Client: What is the target, and where is the site?

Consultant: It is LptA from Alteromonadaceae, a protein of the lipopolysaccharide export system. The site lies in the latter half of its chain, on a group of strands with neighbouring loops and helical residues.

Client: The starting binder is a 71-residue miniprotein, and these are the sequences.

Target: MLKPFTNRLYRASFLAVLIFSANSHAGKDDFTKKIELASLYQNADGIAKRATYQGNVVILQGSLKVSSDELEIDASQGEGNEIFIATGSPARYSQQQEDGSIVTAQADKIEYHRQTRSLSLEGNAEIKQNSSSVQGKSITFNMELEQIIAQGSDQESGRVITTFQPVSKSKEPEADQQDNQP

Binder: SKLPITWDRSLPPNSKEGKRQMRFFAQVLESLNGKGKEIMKKILEAYEKGEEHVVIKVDDLEVEVDFEDLN

Predicted starting complex, target first:
Amino acid sequence: MLKPFTNRLYRASFLAVLIFSANSHAGKDDFTKKIELASLYQNADGIAKRATYQGNVVILQGSLKVSSDELEIDASQGEGNEIFIATGSPARYSQQQEDGSIVTAQADKIEYHRQTRSLSLEGNAEIKQNSSSVQGKSITFNMELEQIIAQGSDQESGRVITTFQPVSKSKEPEADQQDNQP
Amino acid sequence: SKLPITWDRSLPPNSKEGKRQMRFFAQVLESLNGKGKEIMKKILEAYEKGEEHVVIKVDDLEVEVDFEDLN
Repeated sequence: MLKPFTNRLYRASFLAVLIFSANSHAGKDDFTKKIELASLYQNADGIAKRATYQGNVVILQGSLKVSSDELEIDASQGEGNEIFIATGSPARYSQQQEDGSIVTAQADKIEYHRQTRSLSLEGNAEIKQNSSSVQGKSITFNMELEQIIAQGSDQESGRVITTFQPVSKSKEPEADQQDNQP
Repeated sequence: SKLPITWDRSLPPNSKEGKRQMRFFAQVLESLNGKGKEIMKKILEAYEKGEEHVVIKVDDLEVEVDFEDLN
């Protein structure tokens, strides 16, 4: 961890606040909070209006948290239209929703589009709400509209797929020997 | 293509948490070209029958549902 008096490696300073679900600023209220960013290494290009961050990257905005190995911020579209591109093994997102539930997500790459308040998850994507989850090749989650768009994977996920017709598995044993034996 | 989901069977559909789970999956399934309600109906039917796994085909997509008791 960075020391509090070391100002070499953290422009956003040090470990962000550990926010437990006090829920005073969850959901859409998070987007009115300032964005705090911490990393071990930073590099900015003022002409291209891009910045790169490396090493235990954390983004906080209220209860919204993104963590990754690397982050690029593309500010070329102007203030309020930044795109945060986080990559990791995996990159992770979490946020408390207005109803108190926790949404988490992970993927190889997470793009947070500030203008639309949306997340784009690419590569080994998973989004969870509490204990319910969806996996896919890519997932888009619009946090403003609470809209999720998922695309399935065309490659095997390492799971064996067995297709069944939807039938009851009631405890009707094999009464198929209904004595009629042809 | 495949879309694996994990459905928490410990959340009764009429509970607050069960309704939240249904809304979560309805949001995902709504993007499936108007077939989301049909898929949700089939998931709920499999749930009521006590199935632990079901695959629902919609066009070229297989929605693979694992019902897990996560609590």

Consultant: Every structure and binding effect here is inferred by computation, not observed. Each candidate is compared with the baseline, the best design up to that point.

Client: Does the binder bind the target better with Glu51→Pro?

Consultant: Yes, it is predicted to bind better, and this becomes the baseline. The starting design cannot be placed reliably on the target, whereas this candidate can. Yet Pro51, in a binder loop, makes no lasting target contact. Proline may stiffen the loop, but the contacts do not explain the gain.

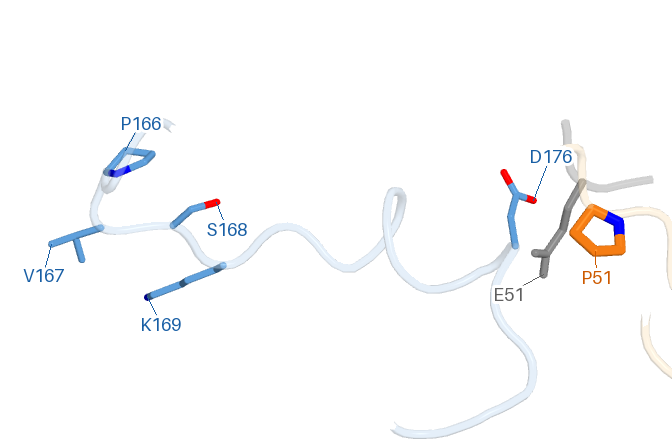
Glu51→Pro with target Pro166, Val167, Ser168, Lys169 and Asp176, showing the old side chain in gray, the new in orange and target residues in blue. Each close-up shows one of several predicted models, with close polar atoms joined by dashes; the text follows the consensus of the predictions, so the two can differ.

Client: Does Lys42→Glu leave the binder's affinity intact?

Consultant: Yes, predicted affinity is about the same, so the baseline keeps Lys42. Neither side chain at this position in the binder's second helix holds a contact with the target, which is probably why reversing the charge matters so little.

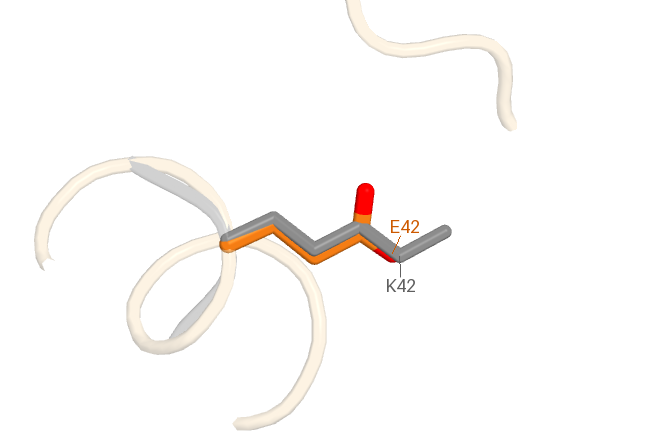
Lys42→Glu, with no target residue close enough to draw.

Client: How would you tag Arg20→Ile: better, worse or tie?

Consultant: Better, by prediction, and it is carried forward. Arg20, in the binder's first helix, lies against target Asp99, Ser101 and Gln129 and forms a salt bridge with Asp99. Isoleucine gives up the bridge but touches all three. As the pose shifts, binder Lys16 gains a hydrogen bond to the Asp99 backbone, while binder Phe25 loses touch with target Val134. A compact hydrophobic group may be worth more here than a flexible charged one.

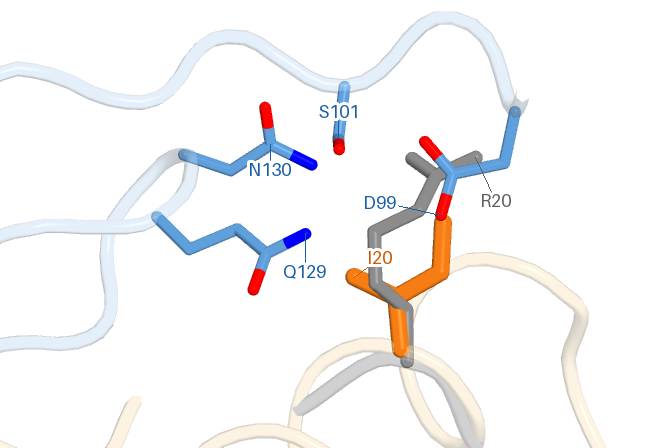
Arg20→Ile with target Asp99, Ser101, Gln129 and Asn130.

Client: Does Gln27→Arg compromise recognition of the target?

Consultant: No, modelled recognition is essentially unaffected, and Gln27 stays. From the first helix, it hydrogen-bonds to the backbone of target Glu146 and rests on Ile148. In a shifted pose, arginine instead bonds to target Gln129 and rests on Glu146. One set of contacts seems to compensate for the other.

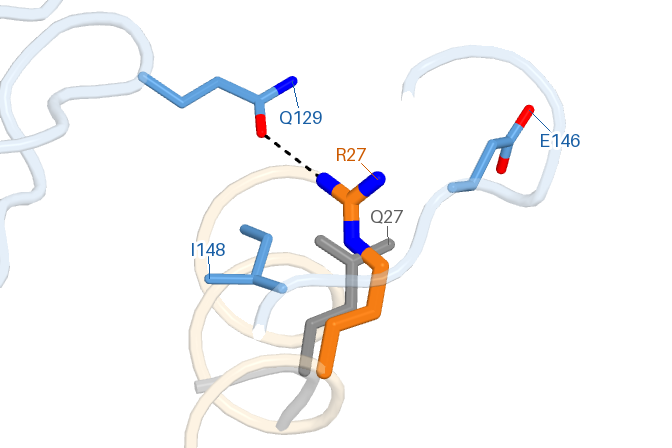
Gln27→Arg with target Gln129, Glu146 and Ile148.

Client: Will Leu61→Phe let the binder engage the target more strongly?

Consultant: No, far less strongly in the prediction, so it is dropped. Leu61, in the binder's third strand, has no persistent target contact, yet with phenylalanine the complex becomes uncertain. The interface offers no explanation, though the larger ring might disturb the binder's own core.

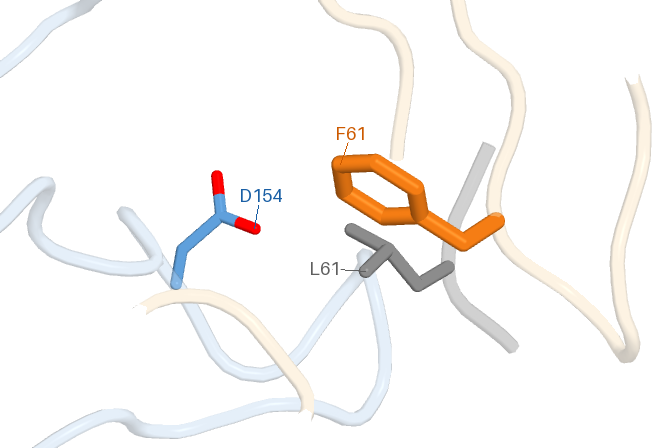
Leu61→Phe with target Asp154.

Client: How does Ser31→Ala alter the interaction?

Consultant: The computed interaction is greatly diminished, and Ser31 is retained. This first-helix serine sits against target Ile149, and with alanine no dependable binding arrangement emerges. Only a hydroxyl is removed, so that small polar group appears important, although it makes no hydrogen bond to the target in this baseline.

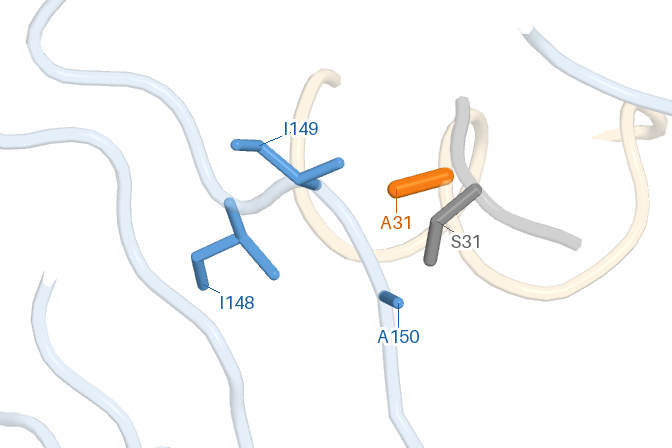
Ser31→Ala with target Ile148, Ile149 and Ala150.

Client: Does Val28→Asn make for better binding?

Consultant: No, predicted binding is far worse, and valine stays. Val28 extends from the first helix onto target Val134 and Ile148, both hydrophobic. With asparagine, the binder has no well-defined position. An amide would probably shed water there without finding hydrogen-bond partners to replace it.

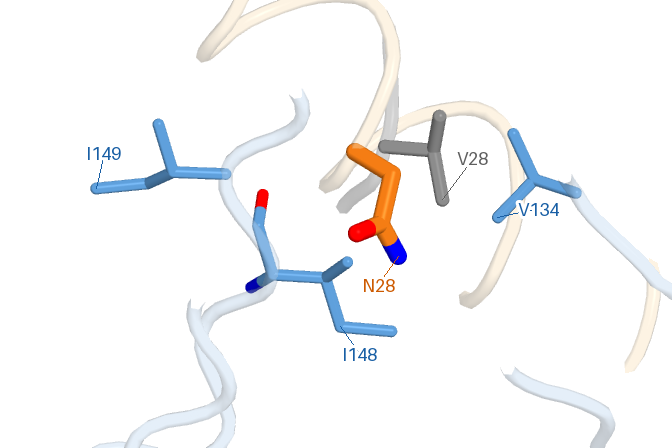
Val28→Asn with target Val134, Ile148 and Ile149.

Client: Is affinity preserved with Ile20→Leu?

Consultant: No, predicted affinity drops, so Ile20 remains. Leucine still touches target Asp99 and makes a backbone hydrogen bond to Gln129, but loses isoleucine's packing against Ser101 and Gln129. The pose moves, and binder Phe24 parts from target Lys128. Since isoleucine outranks both arginine and its own isomer, its shape seems to matter as well as its hydrophobicity.

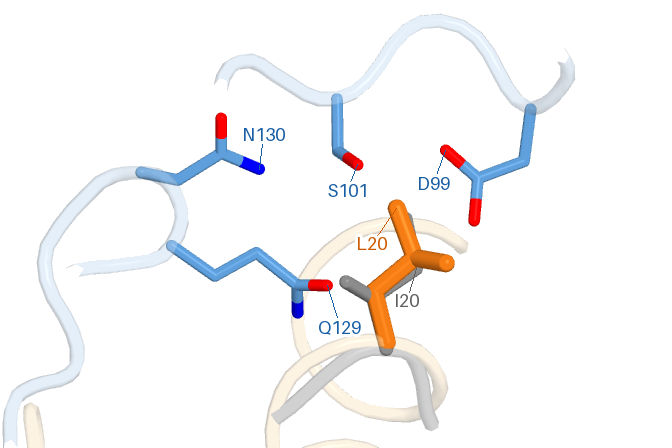
Ile20→Leu with target Asp99, Ser101, Gln129 and Asn130.

Client: Is Asn33→Thr better, worse or a tie?

Consultant: Worse, by a large predicted margin, and it is set aside. Asn33 is in a binder loop with no stable target contact, but threonine leaves the docking unresolved. The contacts cannot account for that. Asparagine can adopt backbone angles that threonine tolerates poorly, so the loop's shape may be at stake.

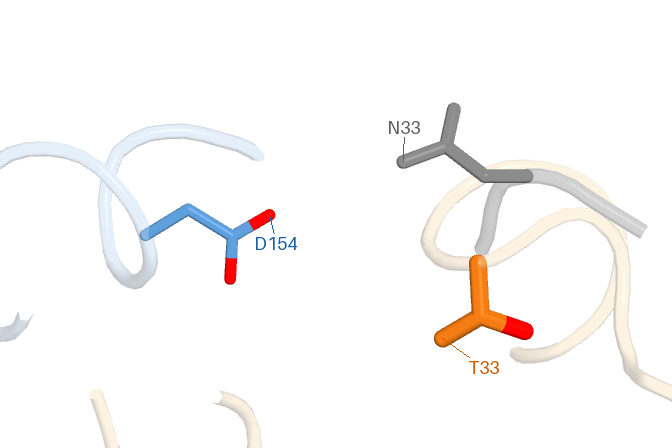
Asn33→Thr with target Asp154.

Client: Does recognition suffer with Thr6→Gln?

Consultant: Yes, it is predicted to suffer, and Thr6 is kept. In the binder's first strand, Thr6 pairs backbone to backbone with target Ser133 and makes a further hydrogen bond to it. Glutamine keeps the pairing but trades the extra bond for one to the Ser131 backbone as the pose shifts. Threonine's short reach and preference for strands probably suit this pairing better.

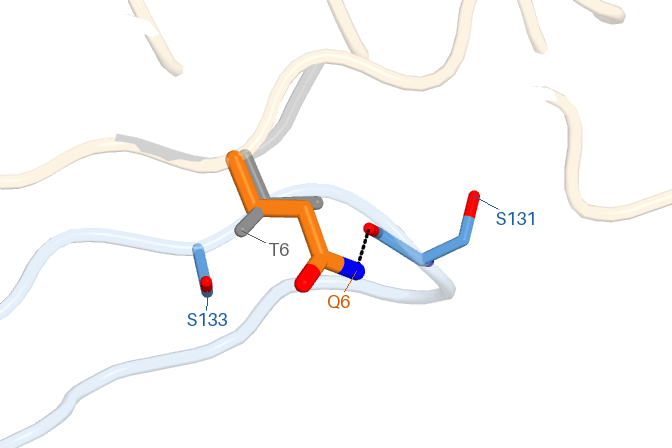
Thr6→Gln with target Ser131 and Ser133.

Client: Will the binder hold the target more strongly with Phe24→Tyr?

Consultant: No, the expected hold is far weaker, and Phe24 stays. Its ring projects from the first helix and nestles among target Ile127, Lys128, Gln129, Ser132, Ser133 and Ile148. With tyrosine, no trustworthy complex appears. Such an enclosed spot probably lacks either room or a partner for the added hydroxyl.

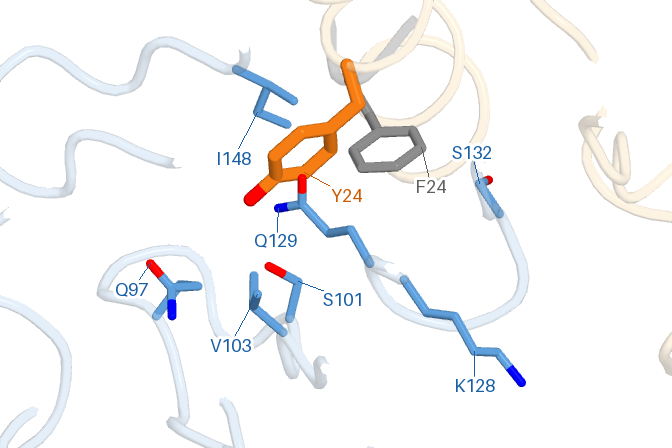
Phe24→Tyr with target Gln97, Ser101, Val103, Lys128, Gln129, Ser132 and Ile148.

Client: What does Val28→Ile do to the interaction?

Consultant: It diminishes the predicted interaction, so valine again remains. Isoleucine touches the same target residues, Val134 and Ile148, but the binder shifts, perhaps to accommodate the extra carbon. Alongside the larger loss with asparagine, this suggests a position that needs a hydrophobic side chain and has little space to spare.

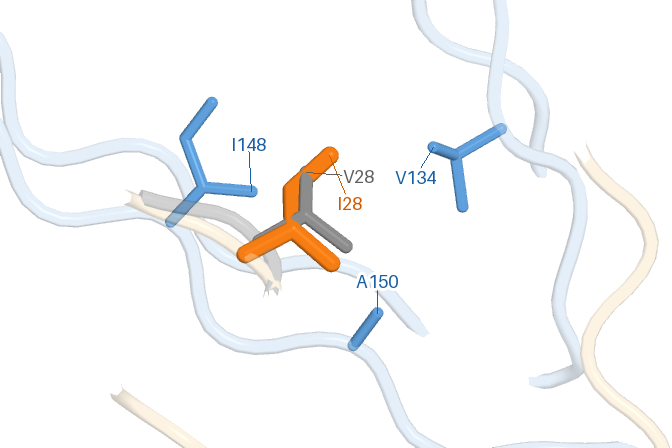
Val28→Ile with target Val134, Ile148 and Ala150.

Client: Does the binder bind better with Arg23→Ala?

Consultant: No, modelled binding is far worse, and Arg23 is retained. It reaches from the first helix to form a salt bridge with target Asp99. With alanine, the binder adopts another pose, where this residue only grazes target Glu79. The bridge probably helps orient the helix, especially now that position 20 no longer supplies one.

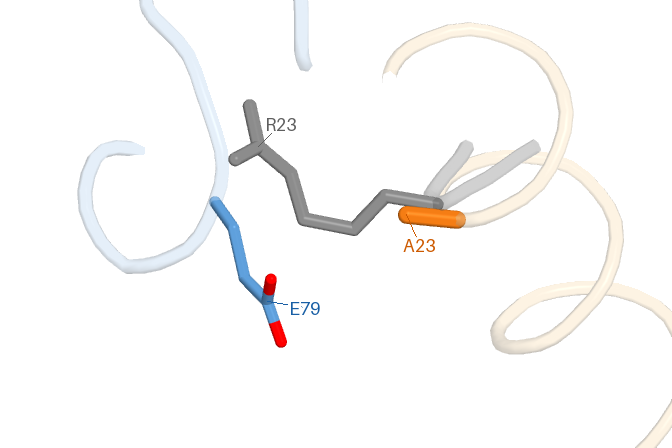
Arg23→Ala with target Glu79.

Client: Does affinity survive Gln27→Leu?

Consultant: No, computed affinity falls sharply, and glutamine stays. Leucine might cover target Ile148, but its side chain cannot replace the hydrogen bond to the Glu146 backbone, and the binder's placement becomes doubtful. Because arginine is tolerated, this position seems to need a long hydrogen-bond donor.

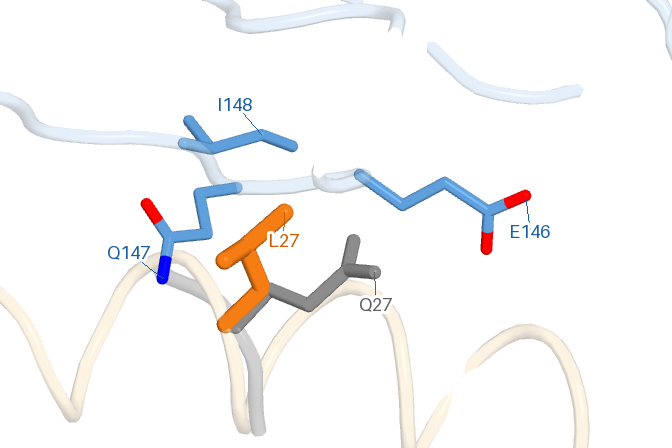
Gln27→Leu with target Glu146, Gln147 and Ile148.

Client: Which tag fits Pro4→Tyr: better, worse or tie?

Consultant: Better, by a large predicted margin, and it becomes the baseline. Both residues, in the binder's first strand, lie against target Gln135 and share a backbone hydrogen bond with it, but the overall pose is different. Those similar contacts do not explain the gain. Tyrosine restores the backbone NH that proline lacks and suits strands, so it may allow more regular pairing.

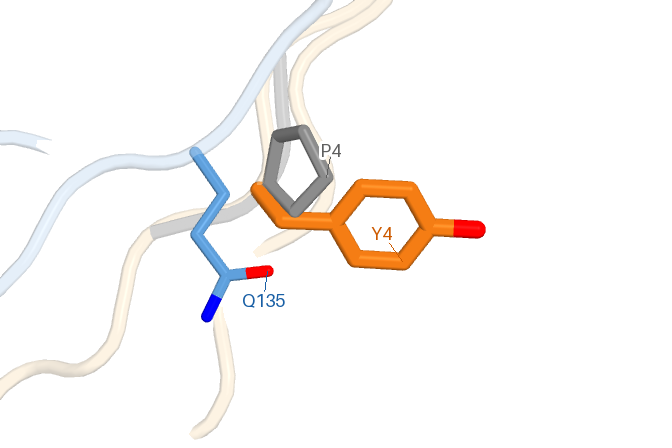
Pro4→Tyr with target Gln135.

Client: Does Asp8→Pro compromise recognition?

Consultant: Yes, severely in the prediction, so Asp8 stays. This first-strand residue touches and hydrogen-bonds to target Ser131, and with proline there is no convincing bound structure. Proline removes the carboxylate and constrains the backbone, and either could disrupt the pairing.

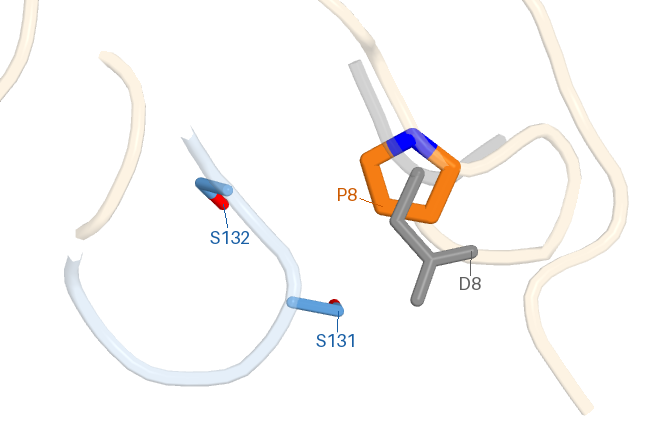
Asp8→Pro with target Ser131 and Ser132.

Client: Which design is best overall?

Consultant: The one combining Glu51→Pro, Arg20→Ile and Pro4→Tyr. It is predicted to bind far better than the start, with a confidently modelled interface.

Its sequence is: SKLYITWDRSLPPNSKEGKIQMRFFAQVLESLNGKGKEIMKKILEAYEKGPEHVVIKVDDLEVEVDFEDLN

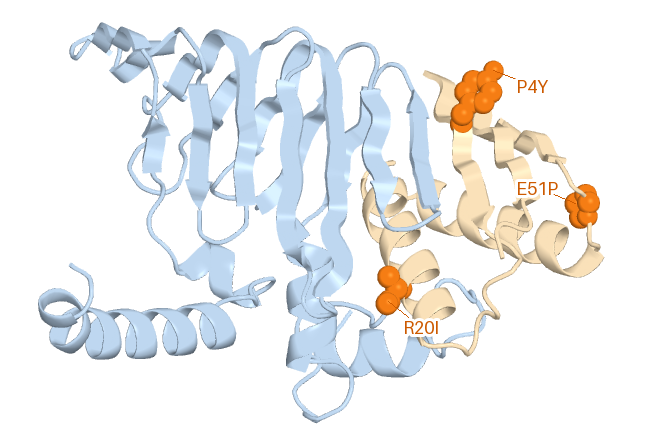
The whole final complex, with the target pale blue, the binder pale orange and side chains that differ from the start as orange spheres.

Client: What does this target want from a binder?

Consultant: The predictions favor a strand paired with the target's own, plus a helix lying alongside. On the binder strand, strand-friendly Tyr4 and Thr6 pair with target Gln135 and Ser133, hydrophobic Leu3 and Ile5 cover Val134, and polar Asp8 bonds to Ser131.

On the helix, they favor a hydrophobic centre. In the final pose, binder Phe24 lies among target Ile127, Lys128, Gln129, Ser132, Ser133, Val134 and Phe141. Binder Phe25 adds contact with Ser132 and Val134, while the small Val28 meets Val134 and Phe141. Toward one end, binder Ile20 touches target Asp99, positively charged Arg23 bridges to it, and Gln21 bonds to Ser132. Toward the other, polar residues are favored: binder Gln27 and Glu30 now hydrogen-bond to target Asn142, and Ser31 to the Thr140 backbone. Positions 3, 5, 21, 25 and 30 are never varied, so only their contacts support them.

The predictions disfavor proline at binder positions 4 and 8, glutamine at 6, leucine or arginine at 20, and extra bulk or polarity at 24 and 28. They also weigh against removing the charge at 23 or the polar groups at 27 and 31. Away from the interface, they favor keeping Asn33, Pro51 and Leu61, possibly because these support the binder's shape.